# Shaping a nanobody against an actinomycete phosphohistidine phosphatase

The target, a phosphohistidine phosphatase from Actinomycetes, or possibly one domain of it: MKTLVLLRHAKAETENELGDHLRALSAKGRTQAARLGELIRAETEVDTVLVSSALRTKETYRLLSAEEAEWPSGTSMDALYEAGPRELMDILGELPEDKTSVMVVGHEPTMSSLAHLLHDAKDEIAQQIRLGVPTATACVIDVPVAWSELERNSCHVRAVIRPED

The starting nanobody: QVQLQESGGGLVQAGGSLRLSCAASGSTSSILLIGWYRQAPGKEREQVAGIFDDGSTRYADSVKGRFTISRDNDTVYLQMNSLKPEDTAVYYCAALGAVDEDEFGYIPYWGQGTQVTVSS

This is the structural model for those sequences.
Amino acid sequence: MKTLVLLRHAKAETENELGDHLRALSAKGRTQAARLGELIRAETEVDTVLVSSALRTKETYRLLSAEEAEWPSGTSMDALYEAGPRELMDILGELPEDKTSVMVVGHEPTMSSLAHLLHDAKDEIAQQIRLGVPTATACVIDVPVAWSELERNSCHVRAVIRPED
Amino acid sequence: QVQLQESGGGLVQAGGSLRLSCAASGSTSSILLIGWYRQAPGKEREQVAGIFDDGSTRYADSVKGRFTISRDNDTVYLQMNSLKPEDTAVYYCAALGAVDEDEFGYIPYWGQGTQVTVSS
């Protein structure tokens, strides 16, 4: 059994003069991000982290990994910045099969869209994620197949985690 | 506060090379990214390359394979190879840093710019 965590970055400021790619986390976003590490570790270990090259996703991972337990170095990937659900599924499909607990820190609509696509039921969790997830929200997904065999309805969203206000 | 000083611009023939430098001073430990932007006459300023505090890099599609950004402590370099006339612009060093250490808000800091002219 593998685990996939799809995490939407924490709340960010509006665009600055350096461009969308460099939008930083807001004060609220930094508080959200700081609490995510403990919440995610309560659900799963993580041995591999893929992070979009955007500042807001990089800051989210830096903050969640700062205080608690050993977190792996995140791999920054420019491909994740504008990836849709299909592109992300292709990226995940190329992972080594000995990576068993993978987190992606990325963007909407892709995080919720992929989580919904992979989910194997039409239940309350499916409704919760169908139209999107808030910032700083992680979908924790049980992956009973090889990474190379990811497809529609092949996985199970076990939990949807968000820091309390 | 962060201060940025560019150097290395100039006139070069097409196909040539230049190396730009950006020396950062002041509150440099709060810098999340240092990068290069350029503005040609009559055009909007565009990002050329950036290097984050974790060492990862990003490039505009128009310069991939020709330009390389690197960092040595508080100095960031842009090695520009196979230069084309369309690379002619004022090149600005820019940094994104905290207003105050570990406090809410990041603001951009800009250098004064250095002219790069590529003749055909």

The site combines target loop residues, including E17, L18, H21 and L22, with helical ones, including R30, L55, K58, E59, R62 and D78. Numbering runs sequentially along each chain and follows no antibody scheme. Every structure and outcome here is predicted, and none is measured. Each step modifies the current lead, initially the starting nanobody, and is judged against it.

## CDR2 and CDR1

What does D54→W do in CDR2? It is computed to be unfavorable. Binder D54 forms a salt bridge with target K58, which neutral, bulky tryptophan cannot replace. That may be why the variant has no reliable predicted pose.

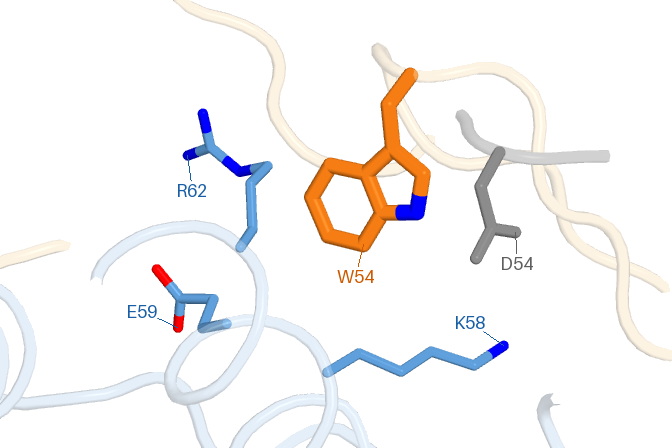
D54→W beside target K58, E59 and R62, with the old side chain gray, the new one orange and target residues blue. Dashes in these pictures mark polar contacts in a single prediction; the discussion ignores those that don't recur across predictions.

How does L33→F fare in CDR1? The modelled interaction gets much stronger, and this becomes the current lead. Both side chains rest against target L22, so the gain involves no new partner. The broader aromatic ring plausibly covers that hydrophobic spot better.

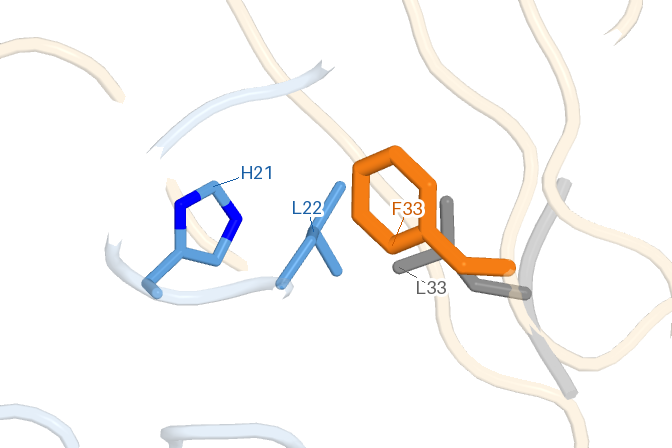
L33→F beside target H21 and L22.

## Around target L18, L22 and K58

What follows from A94→Y/L96→V at the start of CDR3? The pair is computed to be strongly unfavorable. In the current lead, binder L96 sits against target L18, which A94 only grazes, but the variant cannot be placed with confidence. Tyrosine may crowd the space, valine may fall short, or both.

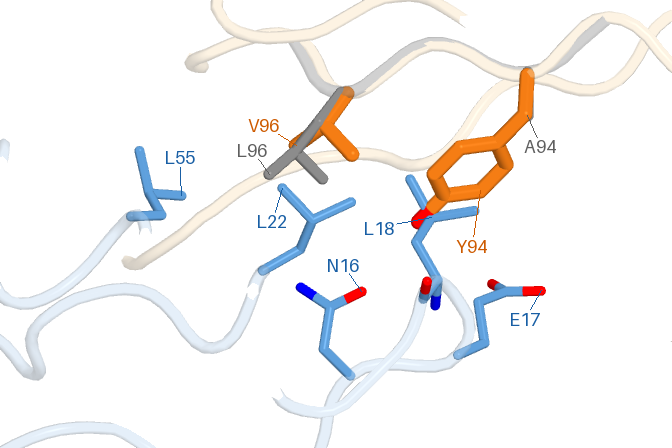
A94→Y/L96→V overlaid on the earlier pose, near target L18, L22 and L55.

And F33→G/S56→V, across CDR1 and CDR2? The modelled interaction gets far weaker, with no dependable pose. Glycine removes the ring lying on target L22, while valine lacks the hydroxyl that hydrogen-bonds to target K58. Either loss could matter.

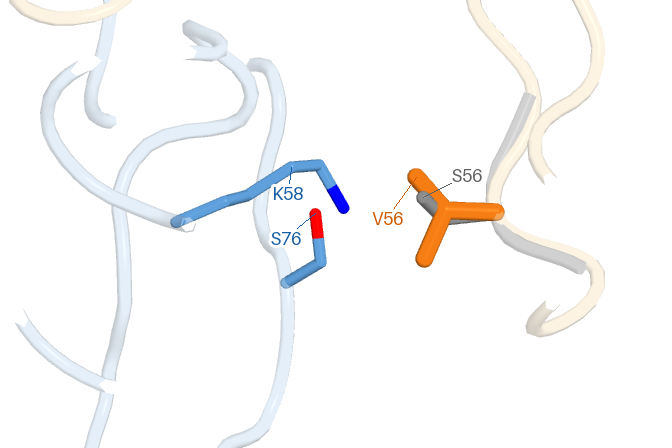
S56→V overlaid on the earlier pose, near target K58 and S76.

What about S56→T/L96→N, in CDR2 and CDR3? This is computed to be highly unfavorable, and the binder's placement becomes uncertain. Threonine retains a hydroxyl for target K58, so suspicion falls more on polar asparagine, a poor match for the hydrophobic target L18.

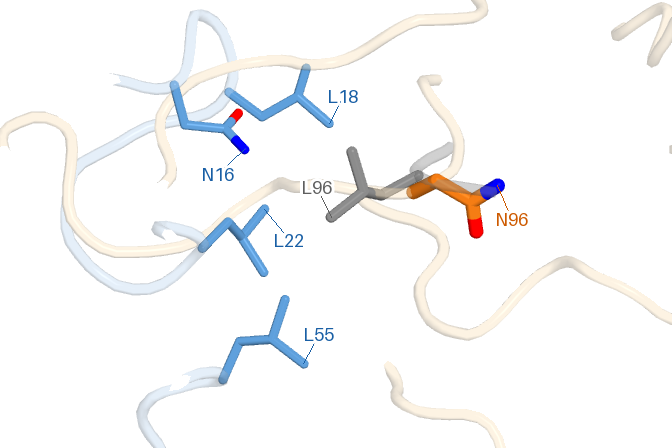
L96→N overlaid on the earlier pose, near target N16, L18 and L22.

## CDR3 and the target helices

How does CDR3 respond to A98→R/Y106→T? The modelled interaction gets stronger, and both substitutions join F33 in the current lead. Binder A98 has no consistent partner, whereas R98 forms a salt bridge with target E59, despite lying near the positive target R30.

Binder Y106 lies against target A24 and R30 and hydrogen-bonds to E59, while the smaller T106 merely brushes target N16 and A24. The new charge pair may outweigh the lost tyrosine contacts, but neither substitution is tested alone.

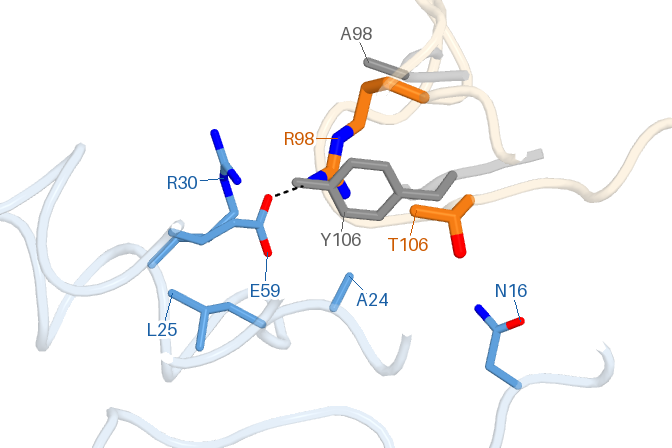
A98→R/Y106→T among target N16, A24, R30 and E59.

## The target leucines and their charged neighbours

Where does F33→L/S56→G take the design? Its modelled interaction becomes much weaker, and no convincing pose emerges. Leucine undoes the earlier gain beside target L22, and glycine gives up the side-chain hydrogen bond to target K58 while perhaps loosening CDR2.

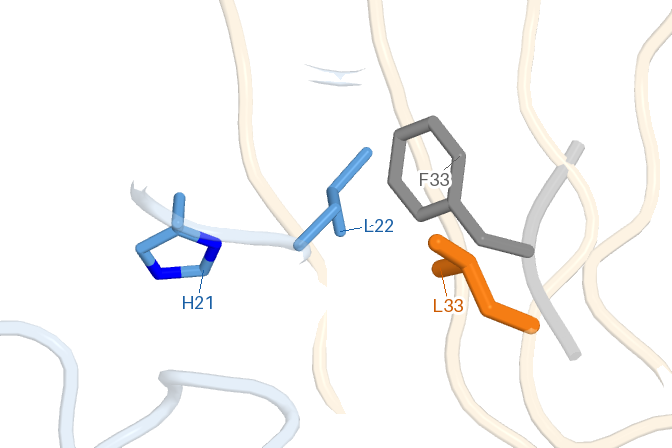
F33→L beside target H21 and L22.

What happens with D53→L/L96→I, in CDR2 and CDR3? The combination is computed to be very unfavorable, leaving the pose unresolved. Leucine cannot keep binder D53's salt bridge with target R62. Isoleucine stays hydrophobic, but branches nearer the backbone and may fit target L18 differently.

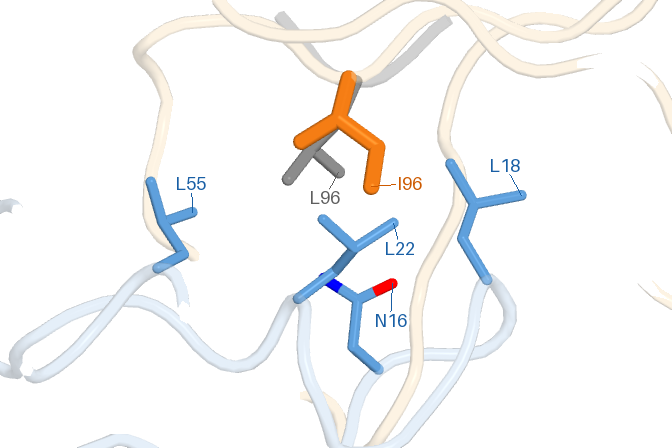
L96→I overlaid on the earlier pose, near target L18, L22 and L55.

And if the pair is D54→G/L96→I? The modelled interaction gets far weaker, again without a trustworthy pose. Glycine removes the charge that pairs with target K58, while isoleucine reshapes the surface offered to target L18. Both isoleucine variants also sacrifice a salt bridge, so its own effect remains unknown.

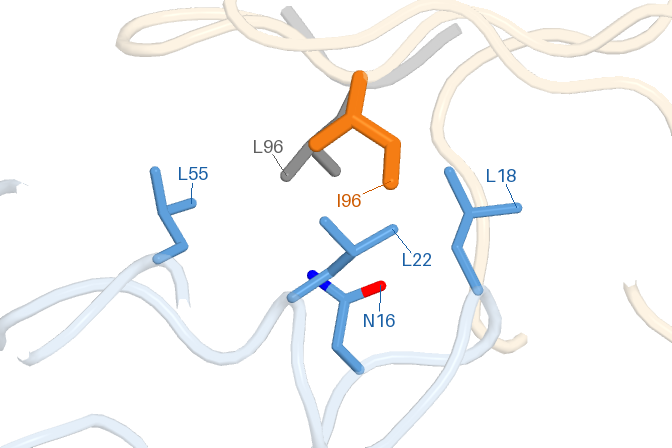
L96→I superimposed on the earlier pose, with target N16, L18 and L22.

What does L96→R do alone? It is computed to be strongly unfavorable, and the binder cannot be positioned reliably. A long, charged side chain replaces the leucine against target L18. This single substitution suggests that the position needs compact, nonpolar packing.

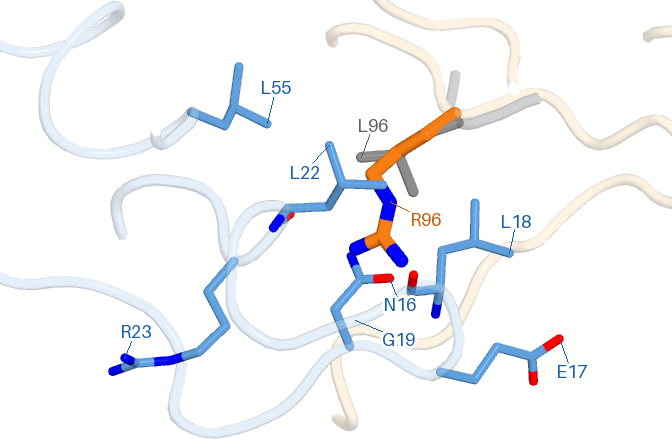
L96→R overlaid on the earlier pose, near target E17, L18, L22 and R23.

How about F33→I/S56→L? The modelled interaction weakens greatly, with no credible pose. Isoleucine offers target L22 no aromatic face, and leucine offers target K58 no hydroxyl. Their separate costs cannot be told apart.

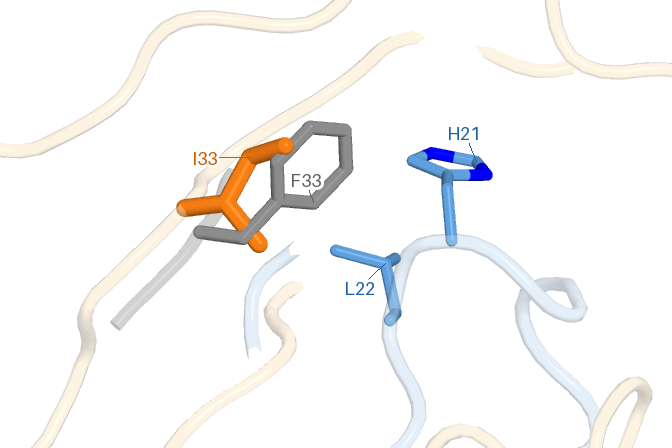
F33→I overlaid on the earlier pose, near target H21 and L22.

## Across the three CDRs

What comes of S56→T/G105→K, in CDR2 and CDR3? The pair is computed to be favorable, and both enter the current lead. Binder T56 preserves the hydrogen bond to target K58. K105 just reaches target E13, whereas G105 has no lasting contact.

Charge attraction or a firmer CDR2 might help, though these contacts do not settle the cause. Threonine's acceptance here also points to N96 as the likelier problem in the earlier pairing.

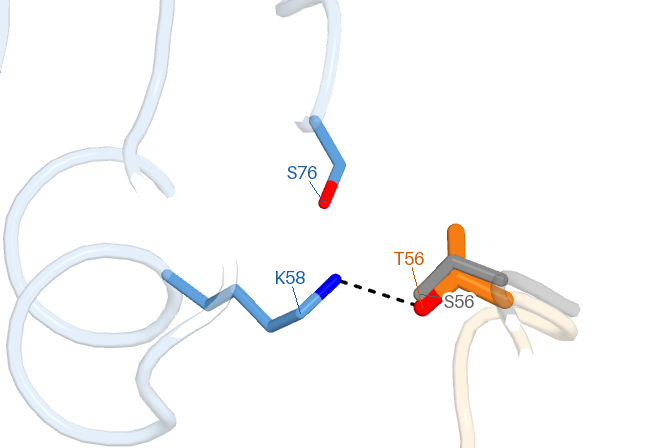
S56→T beside target K58 and S76.

What is the effect of L32→Y/K105→R, in CDR1 and CDR3? The modelled interaction gets much weaker. Binder Y32 meets target L55 as leucine does, but R105 loses the light touch on target E13. The pose shifts, separating binder F52 from target L55 and binder R98 from target E59 and R30. Tyrosine's bulk may push the binder aside, although arginine could contribute.

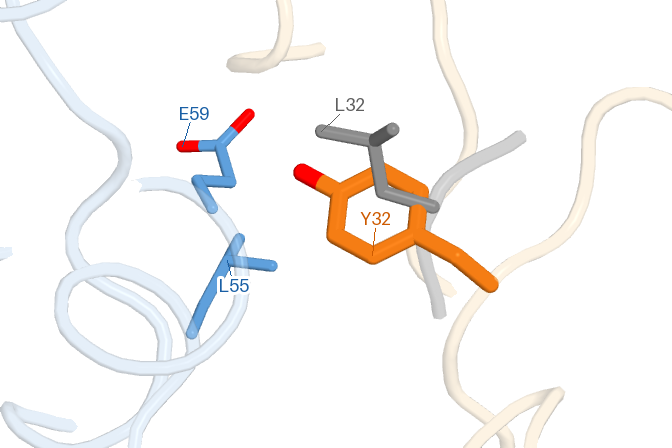
L32→Y beside target L55 and E59.

How does R98→K/P108→Q play out in CDR3? It is computed to be very unfavorable. Although still positive, binder K98 loses the salt bridge with target E59, while Q108 keeps proline's contacts with target E17 and L18.

Elsewhere, binder R58 gains packing against target D78 and Y81 but loses its hydrogen bond to H21, and binder W110 loses its hydrogen bond to target E17. Arginine's reach, proline's rigidity or both may hold the arrangement together.

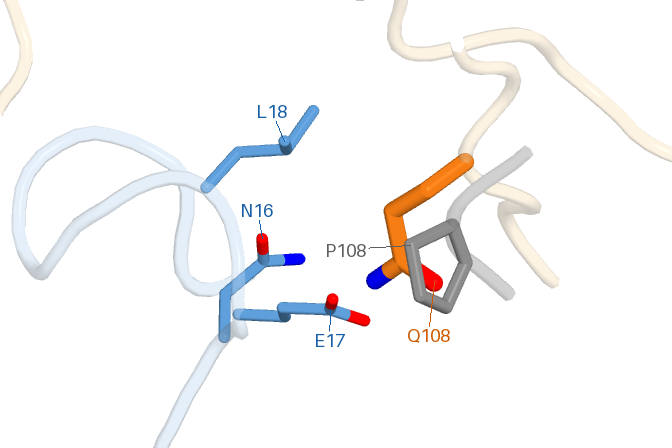
P108→Q beside target N16, E17 and L18.

## Around target H21, S76 and D78

What does R58→S change in CDR2? The modelled interaction gets weaker. Binder R58 lies against target H21, hydrogen-bonds to it and forms a salt bridge with target D78. Serine keeps none of these, presumably because it is short and uncharged.

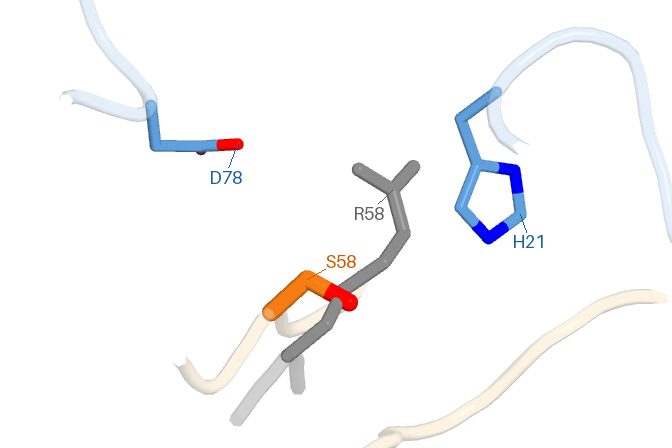
R58→S beside target H21 and D78.

What about F33→W/K105→N, in CDR1 and CDR3? This step is computed to be unfavorable. Binder W33 reaches target H21 as well as L22, while N105 loses the faint contact with target E13.

New hydrogen bonds join binder Q47 to the target L18 backbone and binder T56 to target S76. Binder R58 settles against target D78 but loses its hydrogen bond to H21. The added contacts apparently fail to repay the losses, though either substitution could be responsible.

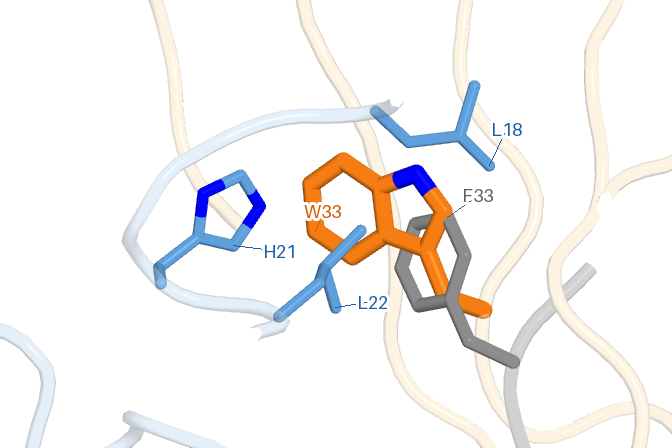
F33→W beside target L18, H21 and L22.

How does T56→R fare in CDR2? The modelled interaction becomes weaker. Arginine rests against target S76 and hydrogen-bonds to its backbone, but replaces the hydrogen bond to target K58 with a nearby positive charge. Repulsion is a likely cost.

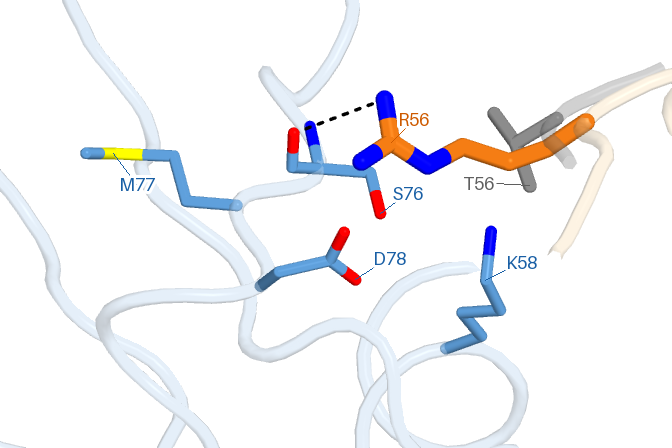
T56→R beside target K58, S76, M77 and D78.

## The whole interface

The best design carries L33→F/S56→T/A98→R/G105→K/Y106→T. Its interface is confidently predicted, and its modelled interaction is much stronger than the starting nanobody's.

Its sequence: QVQLQESGGGLVQAGGSLRLSCAASGSTSSILFIGWYRQAPGKEREQVAGIFDDGTTRYADSVKGRFTISRDNDTVYLQMNSLKPEDTAVYYCAALGRVDEDEFKTIPYWGQGTQVTVSS

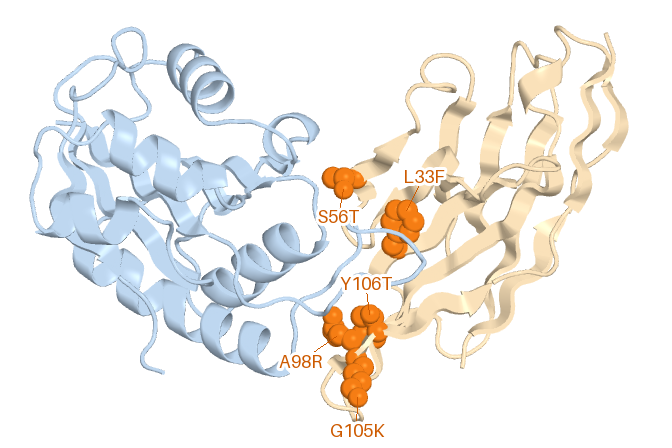
The final complex, with the target pale blue, the binder pale orange and side chains that differ from the start as orange spheres.

The predictions favor a binder that covers the target's leucines with well-fitted hydrophobic side chains. Binder F33 suits target L22, binder L96 suits target L18, and binder L32 and F52 cover target L55. Binder Y37, P108 and W110 complete the contacts around target E17 and L18.

Around that patch, they favor complementary polar groups: aspartates at binder 53 and 54 for target R62 and K58, a small hydroxyl side chain at binder 56 for target K58, and arginines at binder 58 and 98 for target D78 and E59. Binder T106 also hydrogen-bonds to target E13 in the final model.

Single substitutions argue against arginine at binder 56 or 96, tryptophan at 54 and serine at 58. Paired ones suggest, less firmly, avoiding extra bulk at binder 32 and 94, and any replacement of F33, D53 or R98.